The target is the lipoyl-binding domain of the glycine cleavage system H protein from Kocuria rhizophila.

Target sequence: TFKVGITDHAQSELGEVVFVQLPEVGDTVTAGDVVGEIESTKSVSDLFAPVTGEIVSVNDELADNPGLLNEAPYEAGWLFTVR

Starting minibinder sequence: SPKSMNVYIYPEERPEARIVIDMSSEMTKEEFLKWAEENQGDAWDYVKKNYPDAYQQFMDLIDRFFQ

The predicted pose of the binder on its target:
Amino acid sequence: TFKVGITDHAQSELGEVVFVQLPEVGDTVTAGDVVGEIESTKSVSDLFAPVTGEIVSVNDELADNPGLLNEAPYEAGWLFTVR
Amino acid sequence: SPKSMNVYIYPEERPEARIVIDMSSEMTKEEFLKWAEENQGDAWDYVKKNYPDAYQQFMDLIDRFFQ
Repeated sequence: TFKVGITDHAQSELGEVVFVQLPEVGDTVTAGDVVGEIESTKSVSDLFAPVTGEIVSVNDELADNPGLLNEAPYEAGWLFTVR
Repeated sequence: SPKSMNVYIYPEERPEARIVIDMSSEMTKEEFLKWAEENQGDAWDYVKKNYPDAYQQFMDLIDRFFQ
């Protein structure tokens, strides 16, 4: 099971994140495909899957606190896990 | 302008085996791979040994990005 997130560089380029759409637990995803999106005050960016597999968990805190991607991209600001 | 691939990924049982897929058009493929070996080599070795299918998918993504 792999944990996936965006890098500090990515959050800096995006600016203030206001909404994150994640895949659903149980979804099958394919490497390189768009599986969600990240909206900031500046733009909307596609979220892609880095591996093929099944979504095991998603970060439910991002619905109420999308700014975690800006504040702690490597800690609380993770996106989803894939097996 | 070209888009960066801007994610990290790691196996949950080994968080220190974190691979950054943060490629920009400002690097060549050779520069990225050299940087990755120098900065993430232990993580790539771990993933190649323990997750060979995922390793190949990462290499395929890198090839697709740099064409």

Nothing here is measured in a laboratory: every structure and every outcome is a computed prediction.

## Candidate 1

Does a binder with glutamate in place of Tyr8 and leucine in place of Gln57 show higher, lower or unchanged predicted binding? Far lower, so the starting design remains our baseline.

In that design, binder Tyr8 lies on the first strand and pairs its backbone with target Gly5. It also rests against the target's Val4, Ile6, Pro73 and Tyr74 and hydrogen-bonds to the Pro73 backbone. Binder Gln57, on the second helix, bonds to the backbone of target Thr52. A charge may be unwelcome in the tyrosine's largely nonpolar surroundings, but the variant cannot be placed reliably on the target, and either mutation could be responsible.

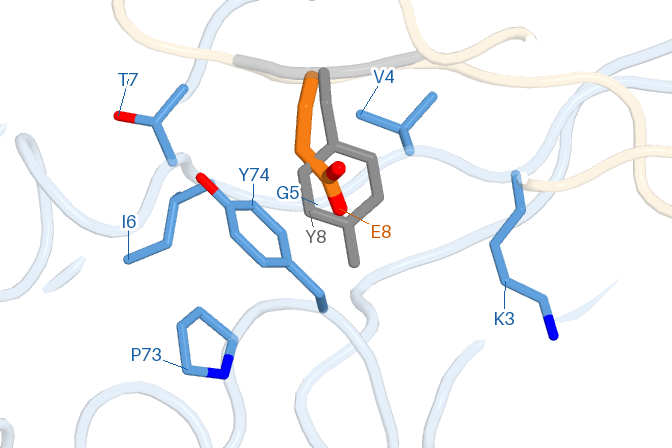
Glutamate (orange) in place of binder Tyr8 (gray), with target residues including Gly5, Pro73 and Tyr74 in blue. Each close-up shows one of several predicted models, with close polar atoms joined by dashes; some don't hold up in repeat predictions, and the text doesn't count them.

## Candidate 2

How do alanine in place of Lys3 and serine in place of Phe58 alter the way the binder recognises its target? Predicted recognition is about the same, and the baseline stays.

Binder position 3 is in a loop and has no lasting contact either way. On the second helix, Phe58 lies against target Pro50 and Val51, whereas serine only grazes Pro50. Binder Ile9 also loses target Val51, while binder Gln57 gains target Ala31. The large ring appears dispensable.

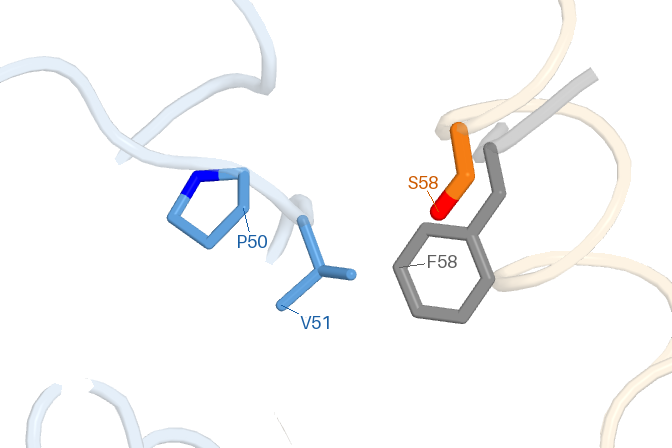
Serine in place of binder Phe58, beside target Pro50 and Val51.

## Candidate 3

A binder with isoleucine in place of Ala54 binds about as well as the baseline: true or false? False; it is predicted to bind better, and it becomes the new baseline.

This position on the second helix touches target Phe2 before and after the mutation. Since the partner is the same, the likely gain is in the fit: isoleucine offers the aromatic ring more nonpolar surface than alanine's methyl group can.

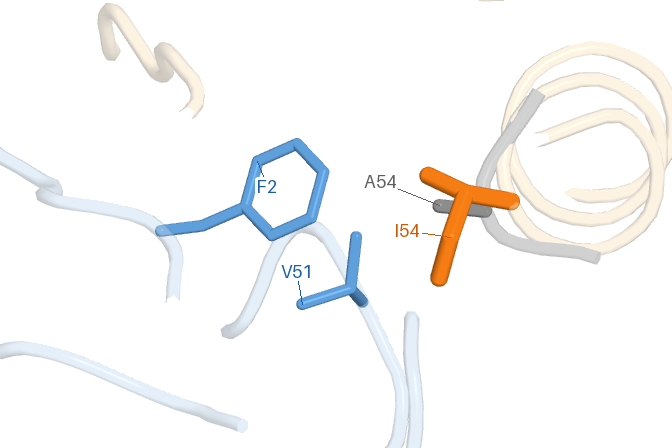
Isoleucine in place of binder Ala54, with target Phe2 and Val51.

## Candidate 4

If the binder had glutamate in place of Tyr10 and lysine in place of Arg18, would it lose grip? No, its modelled grip stays about the same, and neither mutation is kept.

Binder position 10, on the first strand, still lies against target Lys3 and pairs with its backbone. Binder Lys18, in a loop, meets target Tyr74 as arginine does, although binder Glu12 loses touch with target Lys3. We might expect an acid beside that lysine to help, but no salt bridge appears.

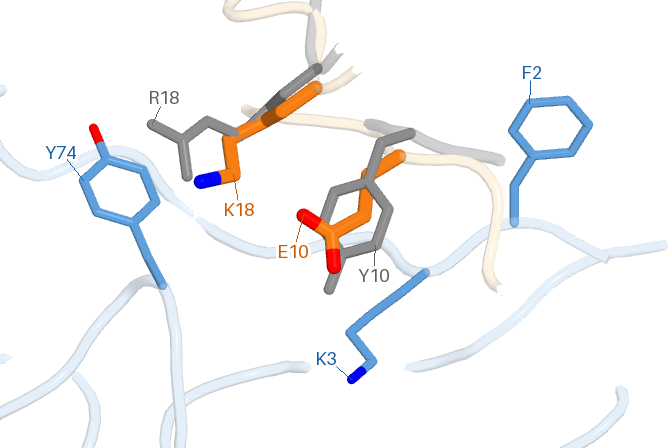
Glutamate in place of binder Tyr10 and lysine in place of Arg18, near target Lys3 and Tyr74.

## Candidate 5

If we put leucine in place of Tyr8 and serine in place of Gln57, does the binder hold on any differently? Yes, its predicted hold weakens, so we keep the baseline.

Binder Leu8 preserves the backbone bond to target Gly5 but gives up the target's Val4, Thr7 and Pro73. Binder Ser57 still bonds to target Thr52. Along the first strand, binder Asn6 loses its backbone bond to target Thr7, and binder Met5 and Ile9 part from target Phe48 and Val51, respectively. New contacts with target Thr1, Phe2 and Ala31 apparently fail to compensate. The strand may sit less well, though we cannot assign that to one mutation.

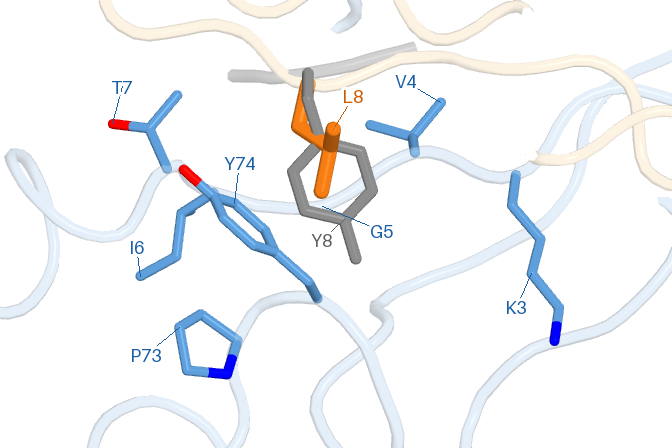
Leucine in place of binder Tyr8, with target Val4, Gly5, Thr7 and Pro73.

## Candidate 6

Do phenylalanine in place of Met5 and isoleucine in place of Tyr8 damage the binder's attachment? They don't; predicted binding is stable, and the baseline is unchanged.

On the first strand, binder Phe5 keeps target Phe48 and adds Pro50. Binder Ile8, like leucine, loses target Val4 and Pro73, but it retains Thr7, and the neighbouring contacts survive. Isoleucine branches close to the backbone and favours strands, which may help here. Alternatively, Phe5 may offset a loss at position 8.

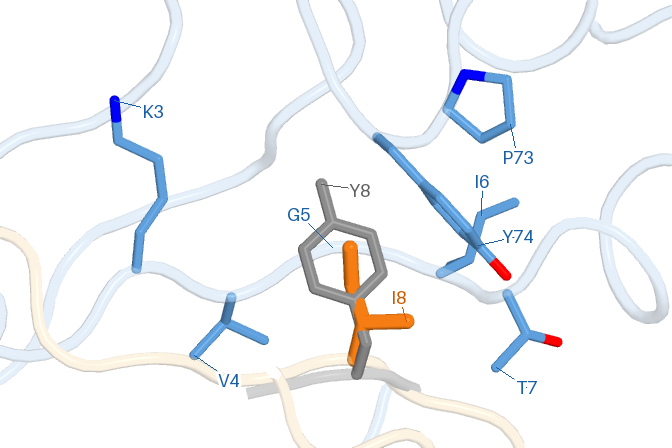
Isoleucine in place of binder Tyr8, with target Gly5, Ile6, Thr7 and Tyr74.

## Candidate 7

With tyrosine in place of Ser4 and leucine in place of Ile9, does the binder's affinity rise, fall or hold? It is predicted to fall, and both mutations are set aside.

Binder position 4 only brushes target Phe48 with either side chain. Further along the strand, Ile9 fits among the target's Phe2, Val4, Pro50 and Val51, and leucine no longer reaches Val51. The two are equal in size, so shape may matter in this hydrophobic patch, although Tyr4 could contribute to the loss.

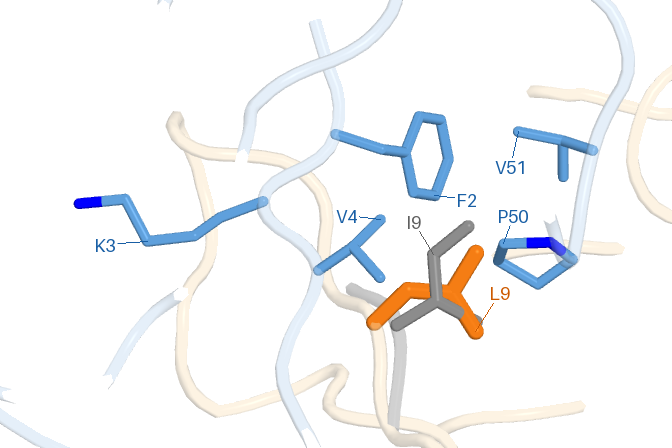
Leucine in place of binder Ile9, among target Phe2, Val4, Pro50 and Val51.

## Candidate 8

How does recognition change when the binder has leucine in place of Asn6 and tyrosine in place of Asp22? Computed recognition worsens, and the baseline stands.

Binder Leu6 keeps the backbone bond to target Thr7 and the contact with Ala10, and adds His9. On the second strand, binder Asp22 hydrogen-bonds to target Thr7 and touches His9, while tyrosine finds no lasting partner. The bulky ring may fit this edge poorly, but its effect cannot be separated from the leucine's.

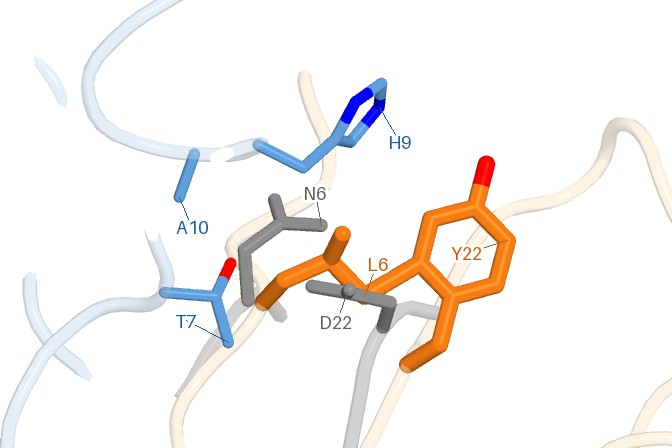
Leucine in place of binder Asn6 and tyrosine in place of Asp22, with target Thr7, His9 and Ala10.

## Candidate 9

Is it true that a binder with aspartate in place of Glu12 and asparagine in place of Ile54 roughly matches the baseline? No; it is predicted to bind worse and is not carried forward.

In the loop after the first strand, binder Asp12 keeps the backbone bond to target Thr1 but falls short of Lys3. That contact also disappears in candidate 4 without evident cost. Suspicion therefore leans toward binder Asn54, which still touches target Phe2 but presents a polar amide to the ring.

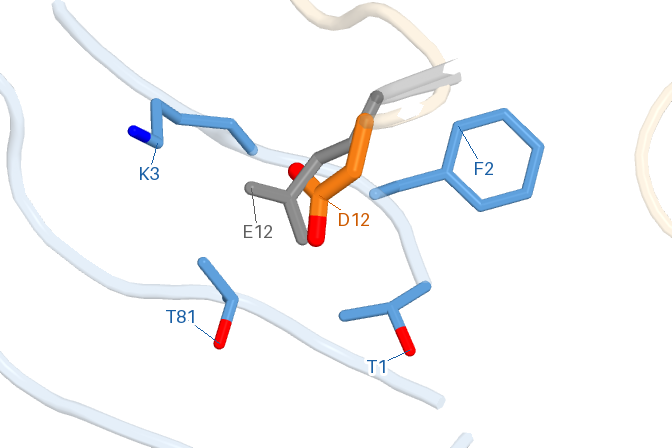
Aspartate in place of binder Glu12, near target Thr1, Phe2 and Lys3.

## Candidate 10

Would a binder made with leucine in place of Pro11 lose grip? Yes, its predicted grip loosens greatly, so proline stays.

Both residues touch target Phe2 from the end of the first strand. The losses lie on either side: binder Ile9 leaves target Pro50, and binder Glu12 no longer nestles against target Thr1. Proline restricts the backbone, and plausibly holds this stretch in a shape that positions its neighbours.

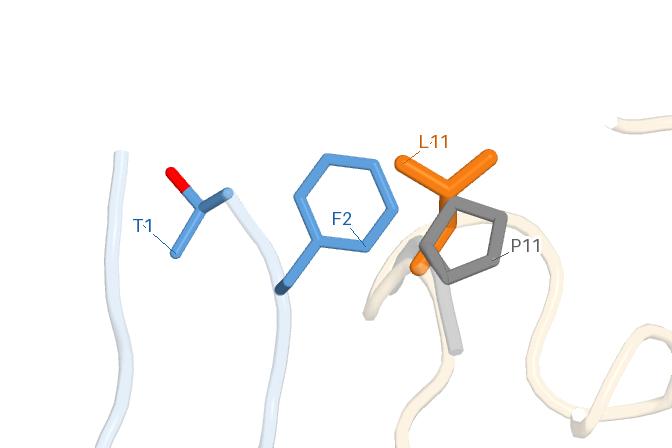
Leucine in place of binder Pro11, beside target Thr1 and Phe2.

## Candidate 11

If we swap in isoleucine in place of Met5 and valine in place of Ile21, does the binder's hold change? Yes, it weakens in the prediction, and the baseline remains.

Binder Ile5 loses methionine's contact with target Phe48, which binder Pro2 now touches. On the second strand, Val21 loses a faint contact with target Pro50, and binder Ile9 also leaves that proline. Both replacements have shorter reach, so either may leave this nonpolar surface less well covered.

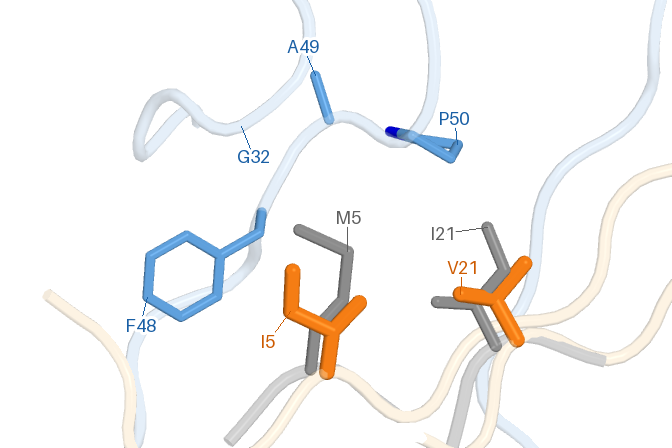
Isoleucine in place of binder Met5 and valine in place of Ile21, with target Phe48 and Pro50.

## Candidate 12

Does binding suffer when the binder carries phenylalanine in place of Tyr10 and threonine in place of Arg64? It doesn't; computed binding is about level, and we keep the baseline.

Binder Phe10 maintains both the backbone pairing and the side-by-side contact with target Lys3. On the second helix, Thr64 lacks arginine's hydrogen bond to the backbone of target Ala31. Neither that bond nor the tyrosine hydroxyl seems to contribute much.

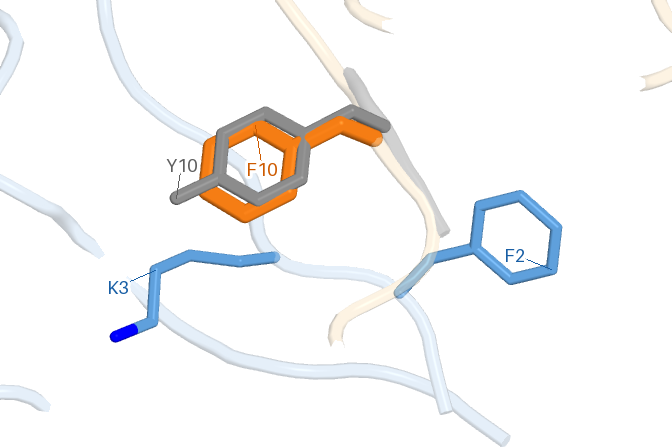
Phenylalanine in place of binder Tyr10, beside target Phe2 and Lys3.

## Candidate 13

Do methionine in place of Asp22 and leucine in place of Phe58 raise, lower or preserve the binder's predicted affinity? They raise it, and both join Ile54 in the baseline.

Binder Met22 gives up the hydrogen bond to target Thr7 but, unlike the earlier tyrosine, stays against His9. Binder Leu58 keeps target Pro50 and Val51, and neighbouring Gln57 now reaches that valine too. Leucine may let the helix settle more snugly, or methionine may be easier to shield from water than a charged aspartate. The pair shares the credit.

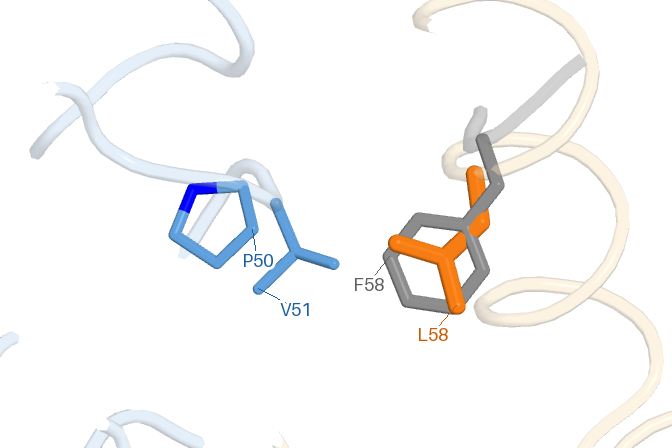
Leucine in place of binder Phe58, with target Pro50 and Val51.

## Candidate 14

What does phenylalanine in place of Tyr51 do to the binder's recognition of the target? Predicted recognition is essentially unchanged, and tyrosine stays.

Either ring leans on target Phe2 from this binder loop. Only the hydroxyl is removed, so we can infer that it adds little.

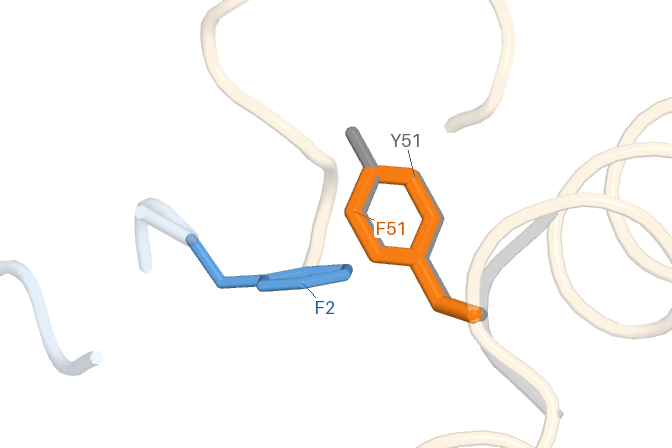
Phenylalanine in place of binder Tyr51, next to target Phe2.

## Candidate 15

With arginine in place of Tyr10 and valine in place of Ile54, the binder about equals the baseline: true or false? True, as predicted, and neither mutation is adopted here.

Binder Arg10 keeps the backbone pairing with target Lys3 and adds a hydrogen bond to the backbone of target Tyr74. It also brings positive charge close to that lysine, which binder Glu12 no longer touches. Binder Val54 retains target Phe2 but loses Val51, which isoleucine reaches in this baseline. Gains and losses may cancel.

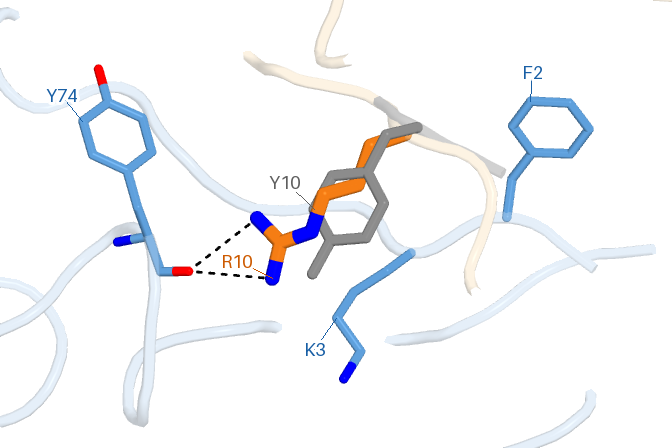
Arginine in place of binder Tyr10, with target Phe2, Lys3 and Tyr74.

## Candidate 16

Would the binder lose grip with arginine in place of Tyr10 and aspartate in place of Val20? No, its grip is expected to tighten, and both mutations enter the baseline.

Binder Arg10 again bonds to target Tyr74 despite the nearby charge of target Lys3. On the second strand, Asp20 sits against target Thr7, which valine scarcely reaches. Binder Tyr8 and Met22 also gain that threonine, while binder Glu12, Met22 and Gln57 lose target Lys3, His9 and Val51, respectively. Closer packing around Thr7 may explain the gain, or arginine may pay off when Ile54 is retained. Candidate 15 cannot settle this, because it also changes position 54.

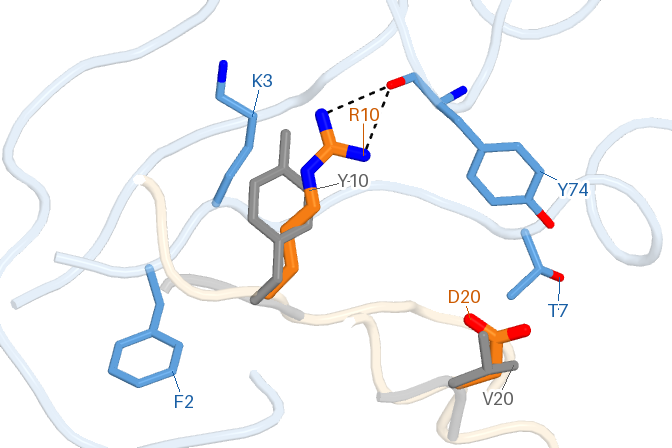
Arginine in place of binder Tyr10 and aspartate in place of Val20, with target Lys3, Thr7 and Tyr74.

## Candidate 17

Given methionine in place of Gln57 and glutamate in place of Leu61, does the binder hold on any differently? Yes, its predicted hold is far weaker, and the baseline stays.

On the second helix, Met57 touches target Val51 and Thr52 but forfeits the hydrogen bond to the Thr52 backbone. Binder Leu61 covers target Pro50, whereas glutamate only skims the target's Ala31, Gly32 and Pro50. Binder Arg64 also loses its bond to target Ala31. A charge beside a nonpolar patch and the missing bond at position 57 are both plausible causes.

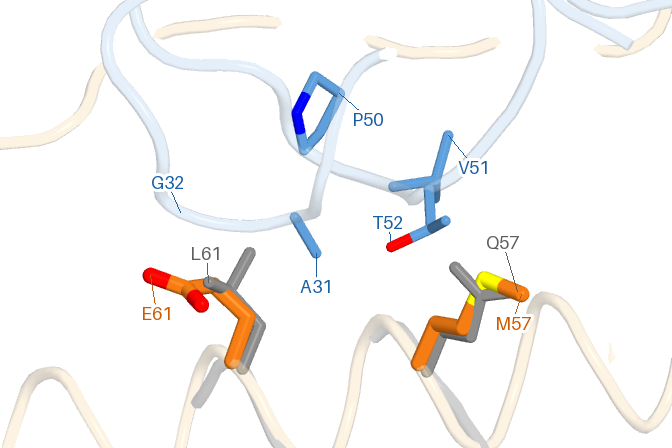
Methionine in place of binder Gln57 and glutamate in place of Leu61, with target Ala31, Pro50, Val51 and Thr52.

## What this target wants

The best design is candidate 16, which differs from the start by carrying Arg10, Asp20, Met22, Ile54 and Leu58. It is predicted to bind far better than the starting design, with a confidently modelled interface.

Final sequence: SPKSMNVYIRPEERPEARIDIMMSSEMTKEEFLKWAEENQGDAWDYVKKNYPDIYQQLMDLIDRFFQ

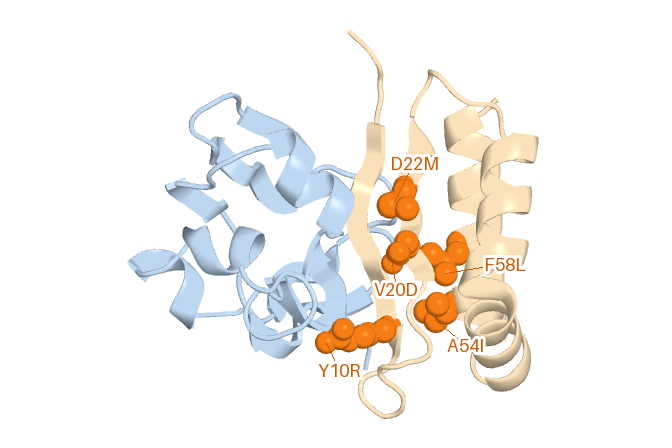
The whole final complex, with the target pale blue, the binder pale orange and the side chains that differ from the start as orange spheres.

The predictions favour a binder strand that pairs its backbone with target Lys3 and Gly5. Along it, they favour Tyr8 reaching target Pro73 and Tyr74, Ile9 in the hydrophobic patch, and Pro11 at the end. Binder position 5 seems to need a side chain that reaches target Phe48, and phenylalanine there is tolerated together with isoleucine at 8. Position 10 accepts aromatic, acidic and basic residues, with arginine favoured alongside binder Asp20, which meets target Thr7.

On the binder's second helix, the predictions favour nonpolar side chains: isoleucine at 54 against target Phe2, and leucines at 58 and 61 over target Pro50, with Leu58 improving the design in company with Met22. A hydrogen-bonding residue at binder position 57 appears to suit the backbone of target Thr52. The binder's Tyr51 hydroxyl and Arg64 side chain seem optional.

The clearest change to avoid in the binder is leucine in place of Pro11. The other warnings come from paired mutations and are less certain: glutamate at 8 or 61, leucine at 8 or 9, isoleucine at 5, tyrosine at 22 and a polar side chain at 54.